Scientist: Our target is a DUF473 domain-containing protein from Methanocella. The site combines a helix, several strands and nearby loops, including the stretch near the C-terminus. The binder is a nanobody.

The target sequence is: MRLVALTGLSRDALNELSRRRVRTFEFHSANNVLAFSELSAGDRVFLVDASPSDLAPGLCGCIATIKAFDTRMQHVFFSSPGQSEEVESMSARAQLSFYSLGKIKSIERVGLYEPIHVEVIEVTYCEAR

The starting nanobody is: QVQLQESGGGLVQAGGSLRLSCAASGHIFGITAMGWFRQAPGKEREFVGAIIMIFGSTSYADSVKDRFTISRDNAKNTVYLEMNNLKPEDTAVYYCAAAVSGSYEPSDPSAYNYWGQGTQVTVSS

Computed backbone of the complex, before any changes:
């Protein structure tokens, strides 16, 4: 199955999703946030603990269903004596439900700041790395 | 529907070793954890250990920690319970269980949706 990949997640976050079946995630990287521009509730995604540059065939992760999500802009203000600073950040927050384990067969790379697509197969087990 | 079949039980002397197998079949995709439980005559069912299907994290009851090991054979869809340094108090029927939905707590039998028939382990003194 061809899925959007959400990358850079921790092993602990993936373990927790598989154990608890439903979890809310926040995403801040450009690839991950932009992925939500082509996603809807009910769509499936592939979650993996590798960075975009470390994606490779044979990597294991979670296939999850999107229950809900939103994207937002945050403004953060820092104040210190004699200094004031504003930083803008984009984020996506998604409630995901565990569907199954998957393993990457192939990776479609289209460039920086674009969604990453992977071809995955369902598996029953992921070995520790 | 998931079917679980335990095997490998039997009679063993104290200090001995035994390996139980649990083969999973049917609708096995979506299993998130496999657990081992045991029940001695006249006692409540007791948690032994569990393995999470993603990245293979294991947990064990304190009474069996460092003596029992859970592992998995991906090609056979089989989970093993390797029991070493067996004691008479390890005598019980051992059950394999699988979790596919809902909240997961490894030591809670109600977190598991499917159960095997059980296999007898008897440790003689």
């Amino acid at each position: 199955m061809r899925l959007v990949a959400l990358t850079g997640l921790s092993r602990d976050a993936l373990n927790e999703l598989s154990r608890r079946r439903v979890r809310t995630f926040e995403f801040h990287s450009a690839n991950n946030v932009l992925a939500f521009s082509e996603l809807s509730a009910g769509d499936r995604v592939f979650l993996v603990d590798a960075s975009p540059s470390d994606l490779a065939p044979g990597l294991c992760g979670c296939i999850a269903t999107i229950k809900a999500f939103d994207t937002r802009m945050q403004h953060v203000f820092f104040s210190s004596p004699g200094q004031s600073e504003e930083v803008e950040s984009m984020s996506a927050r998604a409630q995901l439900s565990f569907y199954s384990l998957g393993k990457i067969k192939s990776i479609e790379r289209v460039g920086l700041y674009e969604p990453i697509h992977v071809e995955v197969i369902e598996v029953t087990y992921c070995e520790a790395r | 529907q998931v079917q679980l079949q335990e095997s490998g039980g039997g009679l063993v002397q104290a200090g001995g070793s035994l390996r139980l197998s649990c083969a999973a079949s049917g609708h096995i995709f979506g299993i998130t954890a496999m657990g081992w439980f045991r029940q001695a005559p006249g006692k409540e069912r007791e948690f032994v250990g569990a393995i999470i299907m993603i990245f293979g994290s294991t947990s064990y009851a304190d009474s069996v920690k460092d003596r029992f090991t859970i592992s998995r054979d991906n090609a056979k869809n089989t989970v093993y319970l390797e029991m070493n340094n067996l004691k008479p108090e390890d005598t019980a029927v051992y059950y394999c269980a699988a979790a596919v939905s809902g909240s997961y707590e490894p030591s809670d039998p109600s977190a598991y949706n499917y159960w095997g028939q059980g296999t007898q382990v008897t440790v003689s003194s």

Numbering runs sequentially along each chain, without an antibody scheme. How do the two meet?

Colleague: Every structure and binding effect here, however believable, is computed rather than measured. In the nanobody's first binding loop, CDR1, Ile28 and Phe29 rest on target Thr124, and Thr32 on target Ser18 and Phe98. In CDR2, Ile54 nestles against target Leu14 and Leu101, while Met53 and Phe55 form backbone hydrogen bonds with target Cys126. CDR3 meets target Arg19 and Arg21.

Scientist: What does T32I do in the first round?

Colleague: It ranks lower than the start. Isoleucine replaces a small polar side chain beside target Ser18 and Phe98, but no reliable pose emerges to explain the decline.

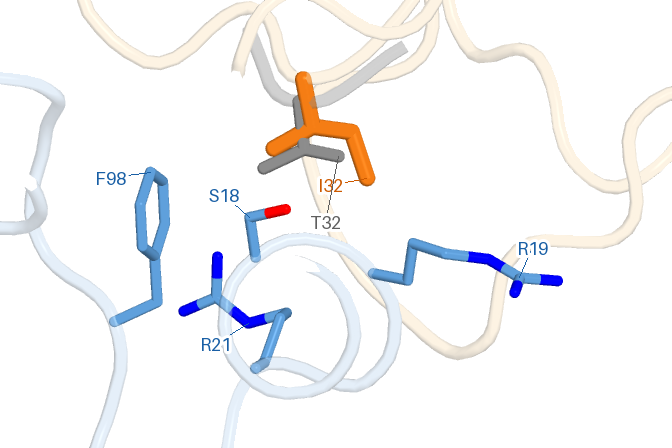
T32I with target Ser18, Arg19, Arg21 and Phe98, showing the old side chain in gray, the new in orange and target residues in blue. Dashes in these pictures mark polar contacts in a single prediction; the discussion ignores those that don't recur across predictions.

Scientist: What about I52R, M53N and G102D together?

Colleague: Computed binding goes down, so the start remains the current lead. There, binder Ile52 rests on target Arg19 and binder Met53 on target Tyr125, while Gly102 in CDR3 only grazes the surface. The variant's placement is uncertain. Losing methionine's flexible, nonpolar contact with the ring might matter, but no mutation is isolated.

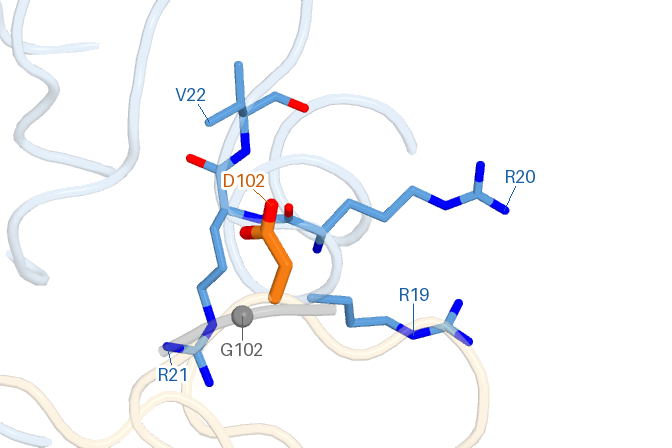
G102D laid onto the earlier pose, with target Arg19, Arg20 and Arg21.

Scientist: And T32I with I54L?

Colleague: Predicted affinity increases, making this the current lead. Binder Ile32 keeps target Phe98 and touches Arg21 in place of Ser18. Leu54 occupies the same largely nonpolar patch as Ile54, exchanging target Gly61 for Cys62, and binder Glu105 gains a salt bridge to target Arg19. Since T32I alone ranks lower, leucine probably supplies the benefit, alone or in combination, perhaps because it branches farther from the backbone.

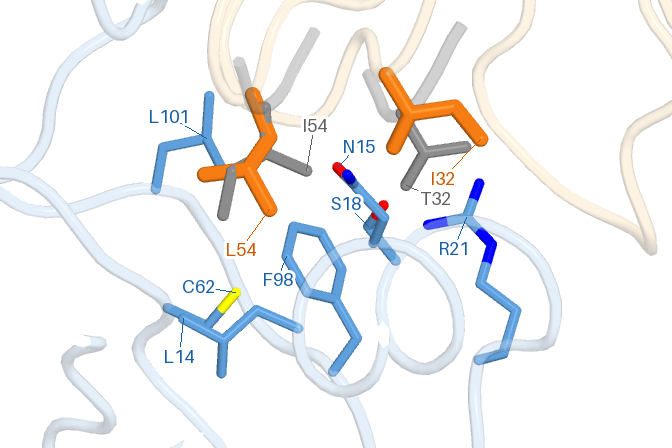
I54L and T32I with target Leu14, Arg21, Cys62, Phe98 and Leu101.

Scientist: How do I28F and G56K fare?

Colleague: They rank far lower and are dropped. In the current lead, binder Ile28 lies against target Thr124, and binder Gly56 skims target Tyr125 and Cys126. Both mutations add bulk, so crowding is possible, though there is no dependable pose to show it.

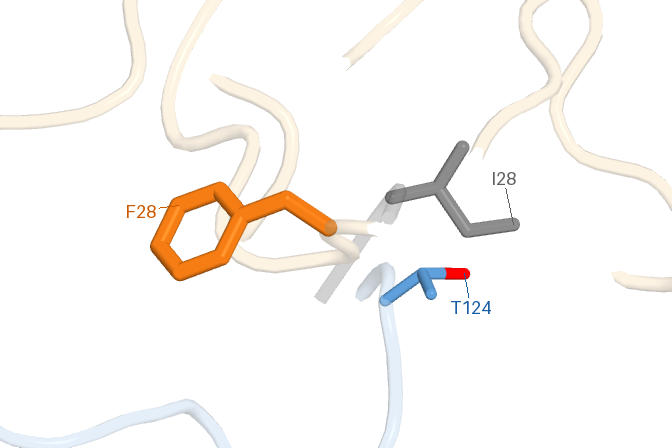
I28F laid onto the earlier pose, beside target Thr124.

Scientist: What happens with F29Y and S103D?

Colleague: Computed binding goes up, and both are kept. Binder Tyr29 covers target Glu122, Val123 and Thr124 as phenylalanine does. Where serine makes little contact, binder Asp103 forms a salt bridge with target Arg20, a natural match for this positively charged stretch. Binder Phe55 also gains packing against target Cys126 and Ala128. The two mutations' contributions cannot be separated.

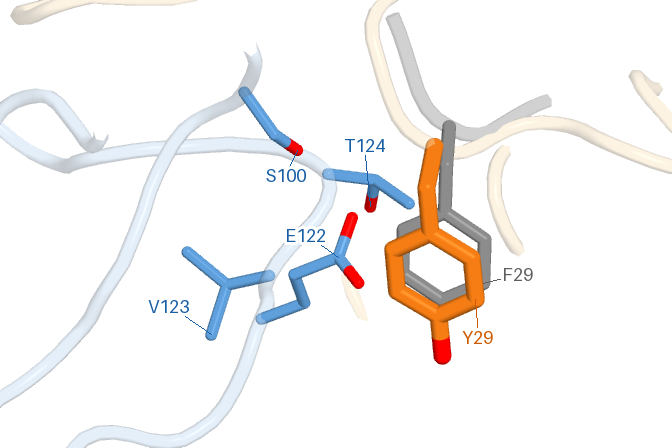
F29Y with target Ser100, Glu122, Val123 and Thr124.

Scientist: What comes of L54Y with G56N?

Colleague: The pair is predicted to destabilize the complex greatly, and neither stays. No trustworthy pose results. Tyrosine may be too large for leucine's place by target Leu14 and Leu101, or the binder loop may need glycine's flexibility near target Cys126.

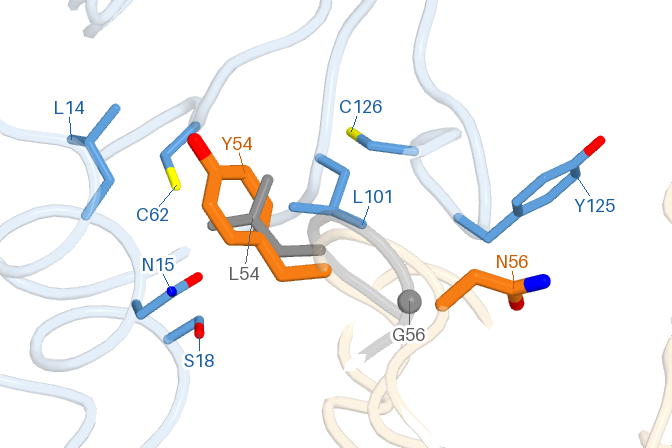
L54Y and G56N with target Leu14, Leu101, Tyr125 and Cys126.

Scientist: And Y29G, F55V and D103T?

Colleague: Predicted affinity decreases sharply, leaving the current lead unchanged. These remove the ring on target Glu122 through Thr124, the ring against target Arg11, Cys126 and Ala128, and the charge paired with target Arg20. Any of those losses could contribute, and the new arrangement is unresolved.

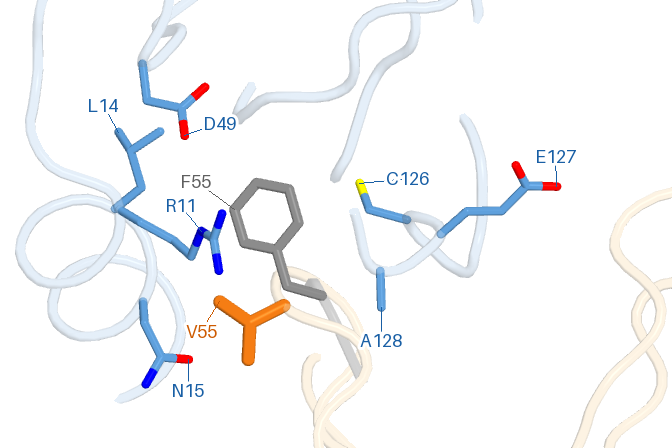
F55V with target Arg11, Leu14, Cys126 and Ala128.

Scientist: What does S101P do by itself?

Colleague: It is predicted to stabilize the complex and joins the current lead. Serine only brushes target Arg21, whereas proline sits against Arg21 and Phe98 and hydrogen-bonds to that arginine through its backbone. Binder Gly102 and Asp103 both gain backbone hydrogen bonds with target Arg19. Proline's ring restricts the chain, so it may hold CDR3 in a shape suited to this pairing.

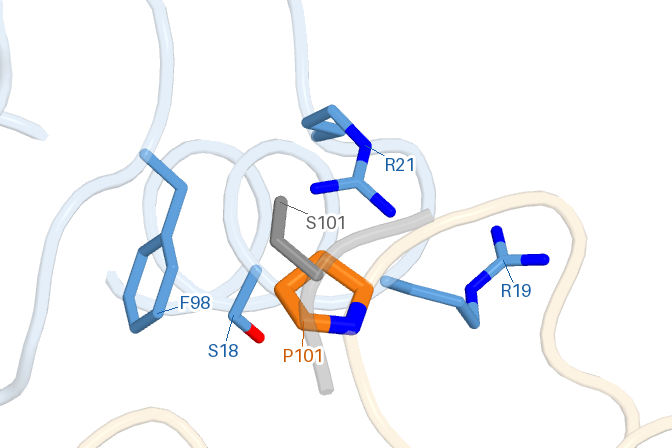
S101P with target Ser18, Arg19, Arg21 and Phe98.

Scientist: How about V100I and P101T?

Colleague: That variant ranks lower and is set aside. Neither valine nor isoleucine at binder position 100 touches the target steadily. Binder Thr101 lacks proline's close contacts with target Arg21 and Phe98, and binder Gly102 loses its bond to target Arg19, which points toward the proline replacement as the cause.

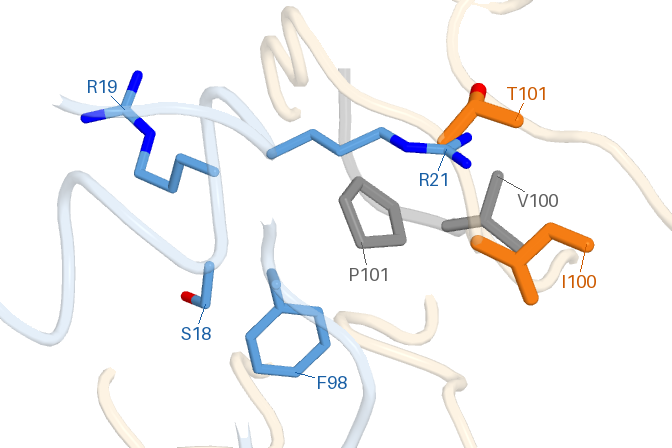
P101T and V100I with target Arg19, Arg21 and Phe98.

Scientist: What is the effect of D103W?

Colleague: Computed binding goes down steeply, so aspartate stays. Its steady contact in the current lead is a backbone hydrogen bond with target Arg19. A bulky, uncharged ring may suit this arginine-rich edge poorly, but the variant cannot be placed with confidence.

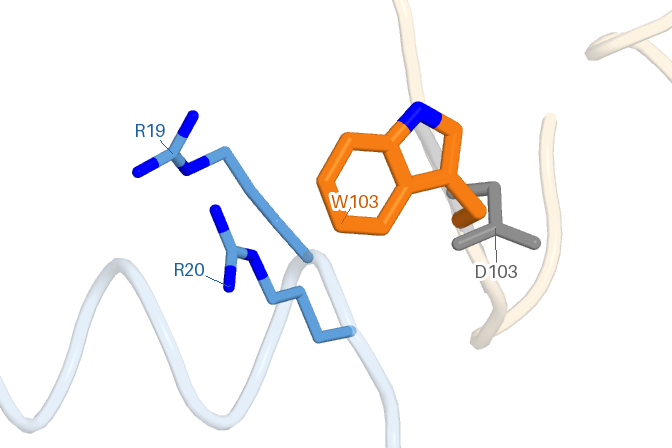
D103W with target Arg19 and Arg20.

Scientist: And I51K with F55Q?

Colleague: They rank far lower and are discarded. In the current lead, binder Ile51 touches target Tyr125, while binder Phe55 lies against target Arg11 and pairs backbones with Cys126. Two polar replacements plausibly weaken that packing, though no clear pose confirms it.

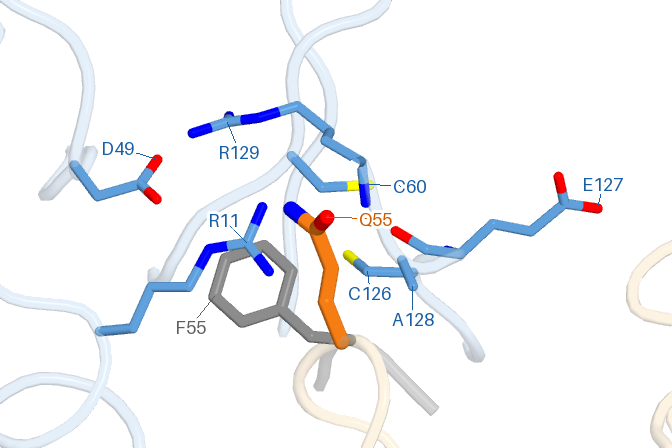
F55Q laid onto the earlier pose, with target Arg11, Cys126 and Ala128.

Scientist: What does the round with P101V show?

Colleague: Predicted affinity decreases, and proline is retained. Valine only grazes target Arg21 and misses Phe98. Binder Val100 picks up a backbone hydrogen bond to that arginine, but binder Gly102 again loses its bond with target Arg19. A similarly sized nonpolar side chain apparently cannot replace proline's backbone constraint.

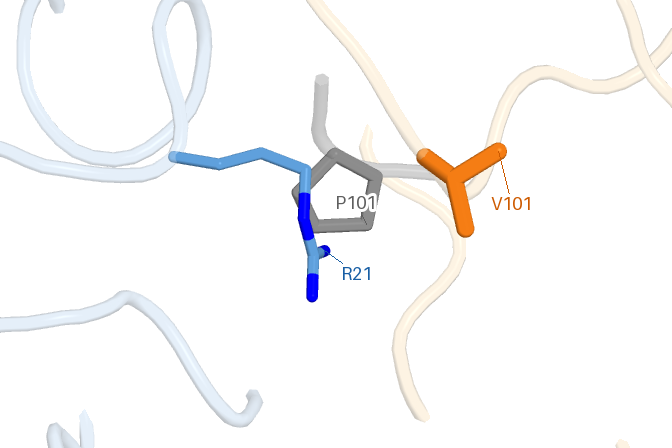
P101V beside target Arg21, with the old binder laid onto the new pose.

Scientist: What about Y29R, L54S and Y104W?

Colleague: Together they are predicted to destabilize the complex severely, and none is kept. The pose shifts. Binder Arg29 leaves the patch around target Val123, and binder Ile28 and Ile32 lose packing on target Thr124 and Phe98, respectively. Binder Ser54 hydrogen-bonds to target Asn15 and Ser18 but gives up Leu14 and Cys62, while binder Trp104 still rests on target Arg19. The new polar bonds seem not to repay the lost packing.

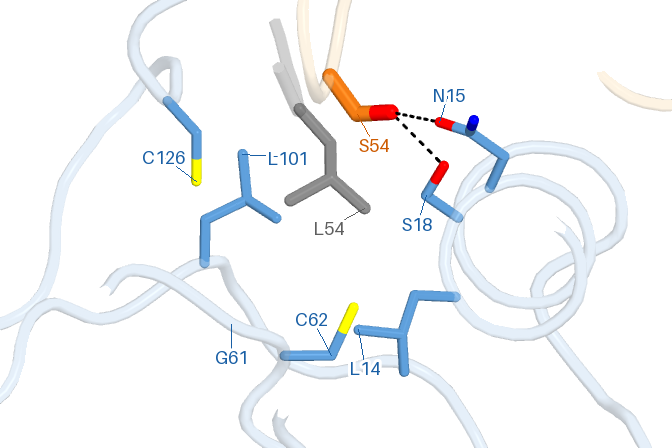
L54S with target Leu14, Asn15, Ser18, Leu101 and Cys126.

Scientist: And F55L alone?

Colleague: Computed binding goes down a long way, so phenylalanine remains. Leucine touches target Asn15 instead of Arg11 and loses the backbone bond with Cys126. Neighboring binder Leu54 also loses contact with that cysteine. Aromatic rings can lie favorably against arginine, and this one may keep CDR2 aligned for backbone pairing.

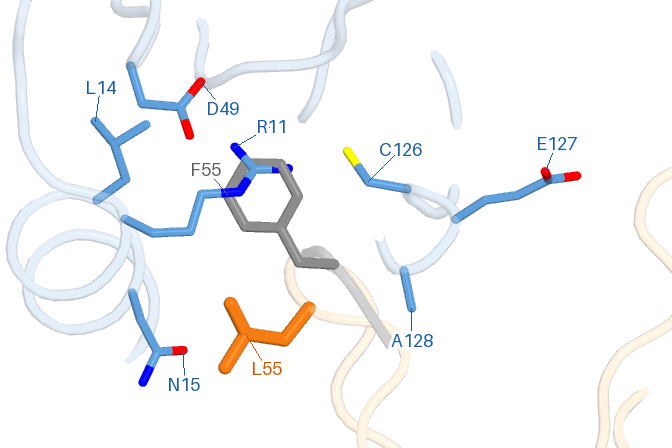
F55L with target Arg11, Asn15, Cys126 and Ala128.

Scientist: How do I28L, I31L and I52R fare?

Colleague: Predicted affinity increases, and all three enter the current lead. Binder Leu28 keeps the contact with target Thr124, and binder Leu31 just reaches target Leu101. Replacing an isoleucine that now makes little contact, binder Arg52 hydrogen-bonds to target Ser18 and the backbone of Asn15, although binder Ile51 loosens from target Tyr125. Arginine's reach and hydrogen-bond donors offer a likely explanation, but it is not isolated, and it also appears in the lower-ranking variant with M53N and G102D.

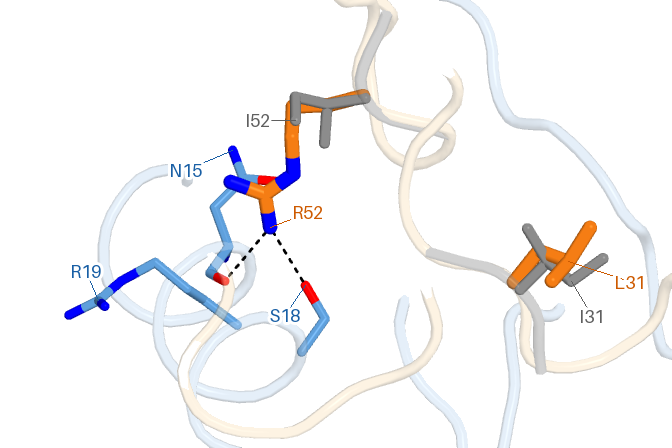
I52R and I31L with target Asn15, Ser18 and Arg19.

Scientist: What follows from I51V and Y104P?

Colleague: The pair ranks lower and is dropped. Binder position 51 makes little contact either way. Binder Tyr104 both packs against target Arg19 and bonds to it through its backbone, while proline, lacking an aromatic ring and an amide hydrogen, hardly reaches it. Binder Asp103 and Glu105 gain bonds to that arginine, but binder Arg52 loses both its hydrogen bonds, and framework Arg72 its bond to target Thr124.

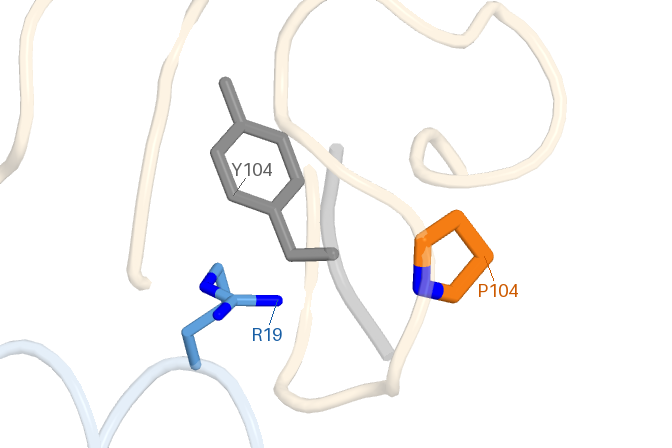
Y104P beside target Arg19.

Scientist: And P101D with D103E?

Colleague: Predicted affinity decreases greatly, so the current lead stands. Binder Glu103 forms a salt bridge with target Arg20, but binder Asp101 scarcely meets target Arg21, and the bond from binder Gly102 to target Arg19 disappears again. Complementary charge seems a poor substitute for loop shape.

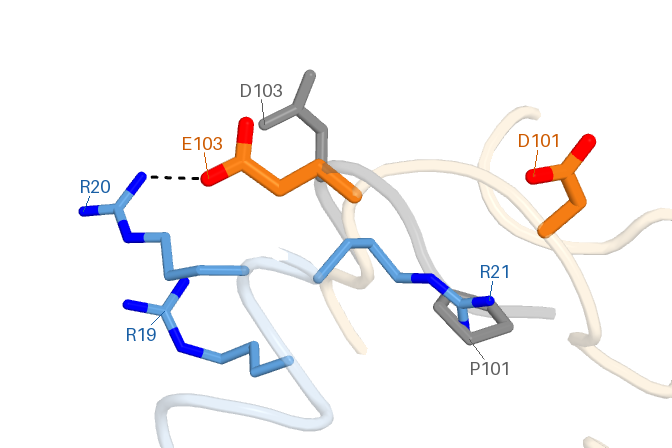
P101D and D103E with target Arg19, Arg20 and Arg21, the old binder laid onto the new pose.

Scientist: What do L28F, G30L and P101I do?

Colleague: They rank far lower and are not adopted. They enlarge the side chain on target Thr124, add bulk near target Phe98 through Ser100, and remove the proline against target Arg21. Crowding or a looser CDR3 could be responsible, but there is no reliable pose to decide.

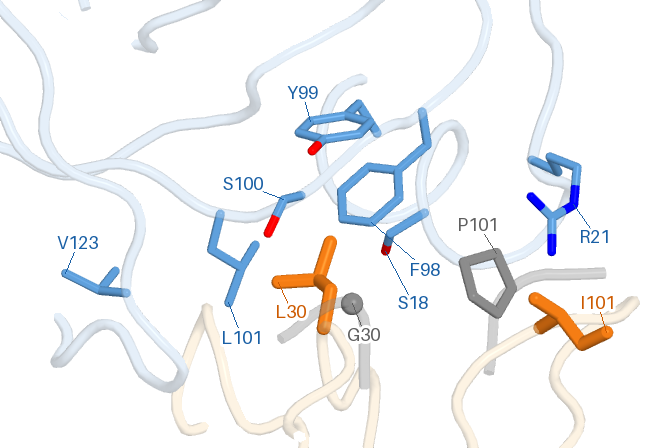
P101I and G30L laid onto the earlier pose, with target Arg21, Phe98, Tyr99 and Ser100.

Scientist: Which design is best overall?

Colleague: The one carrying I28L, F29Y, I31L, T32I, I52R, I54L, S101P and S103D. It ranks far higher than the start, and its interface is confidently predicted.

Its sequence is: QVQLQESGGGLVQAGGSLRLSCAASGHLYGLIAMGWFRQAPGKEREFVGAIRMLFGSTSYADSVKDRFTISRDNAKNTVYLEMNNLKPEDTAVYYCAAAVPGDYEPSDPSAYNYWGQGTQVTVSS

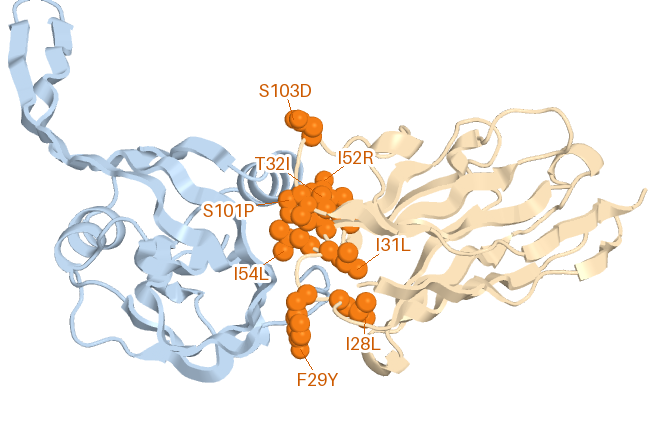
The whole final complex, with the target pale blue, the binder pale orange and side chains that differ from the start as orange spheres.

Scientist: So what does this target want from a binder?

Colleague: The predictions favor two stretches of backbone pairing, supported by well-fitted side chains. In CDR2, Met53 and Phe55 pair with target Cys126, with an aromatic ring at 55 against target Arg11 and leucine at 54 against target Leu14 and Leu101. In this setting, binder Arg52 adds hydrogen bonds to the helix. In CDR3, proline at 101 meets target Arg21 and Phe98 and appears to position binder residues 102 to 104 along target Arg19, with aspartate at 103 and tyrosine at 104.

Around these, the predictions favor an aliphatic residue at binder 28 and a ring at 29 over target Thr124, with framework Arg72, Asn74 and Asn77 along target Thr124 and Tyr125. They disfavor replacing binder Pro101 or Phe55, even with other nonpolar residues, and putting tryptophan at 103. Less certainly, since those mutations come in combinations, they disfavor tyrosine or serine at 54 and larger residues in place of binder Gly30 and Gly56.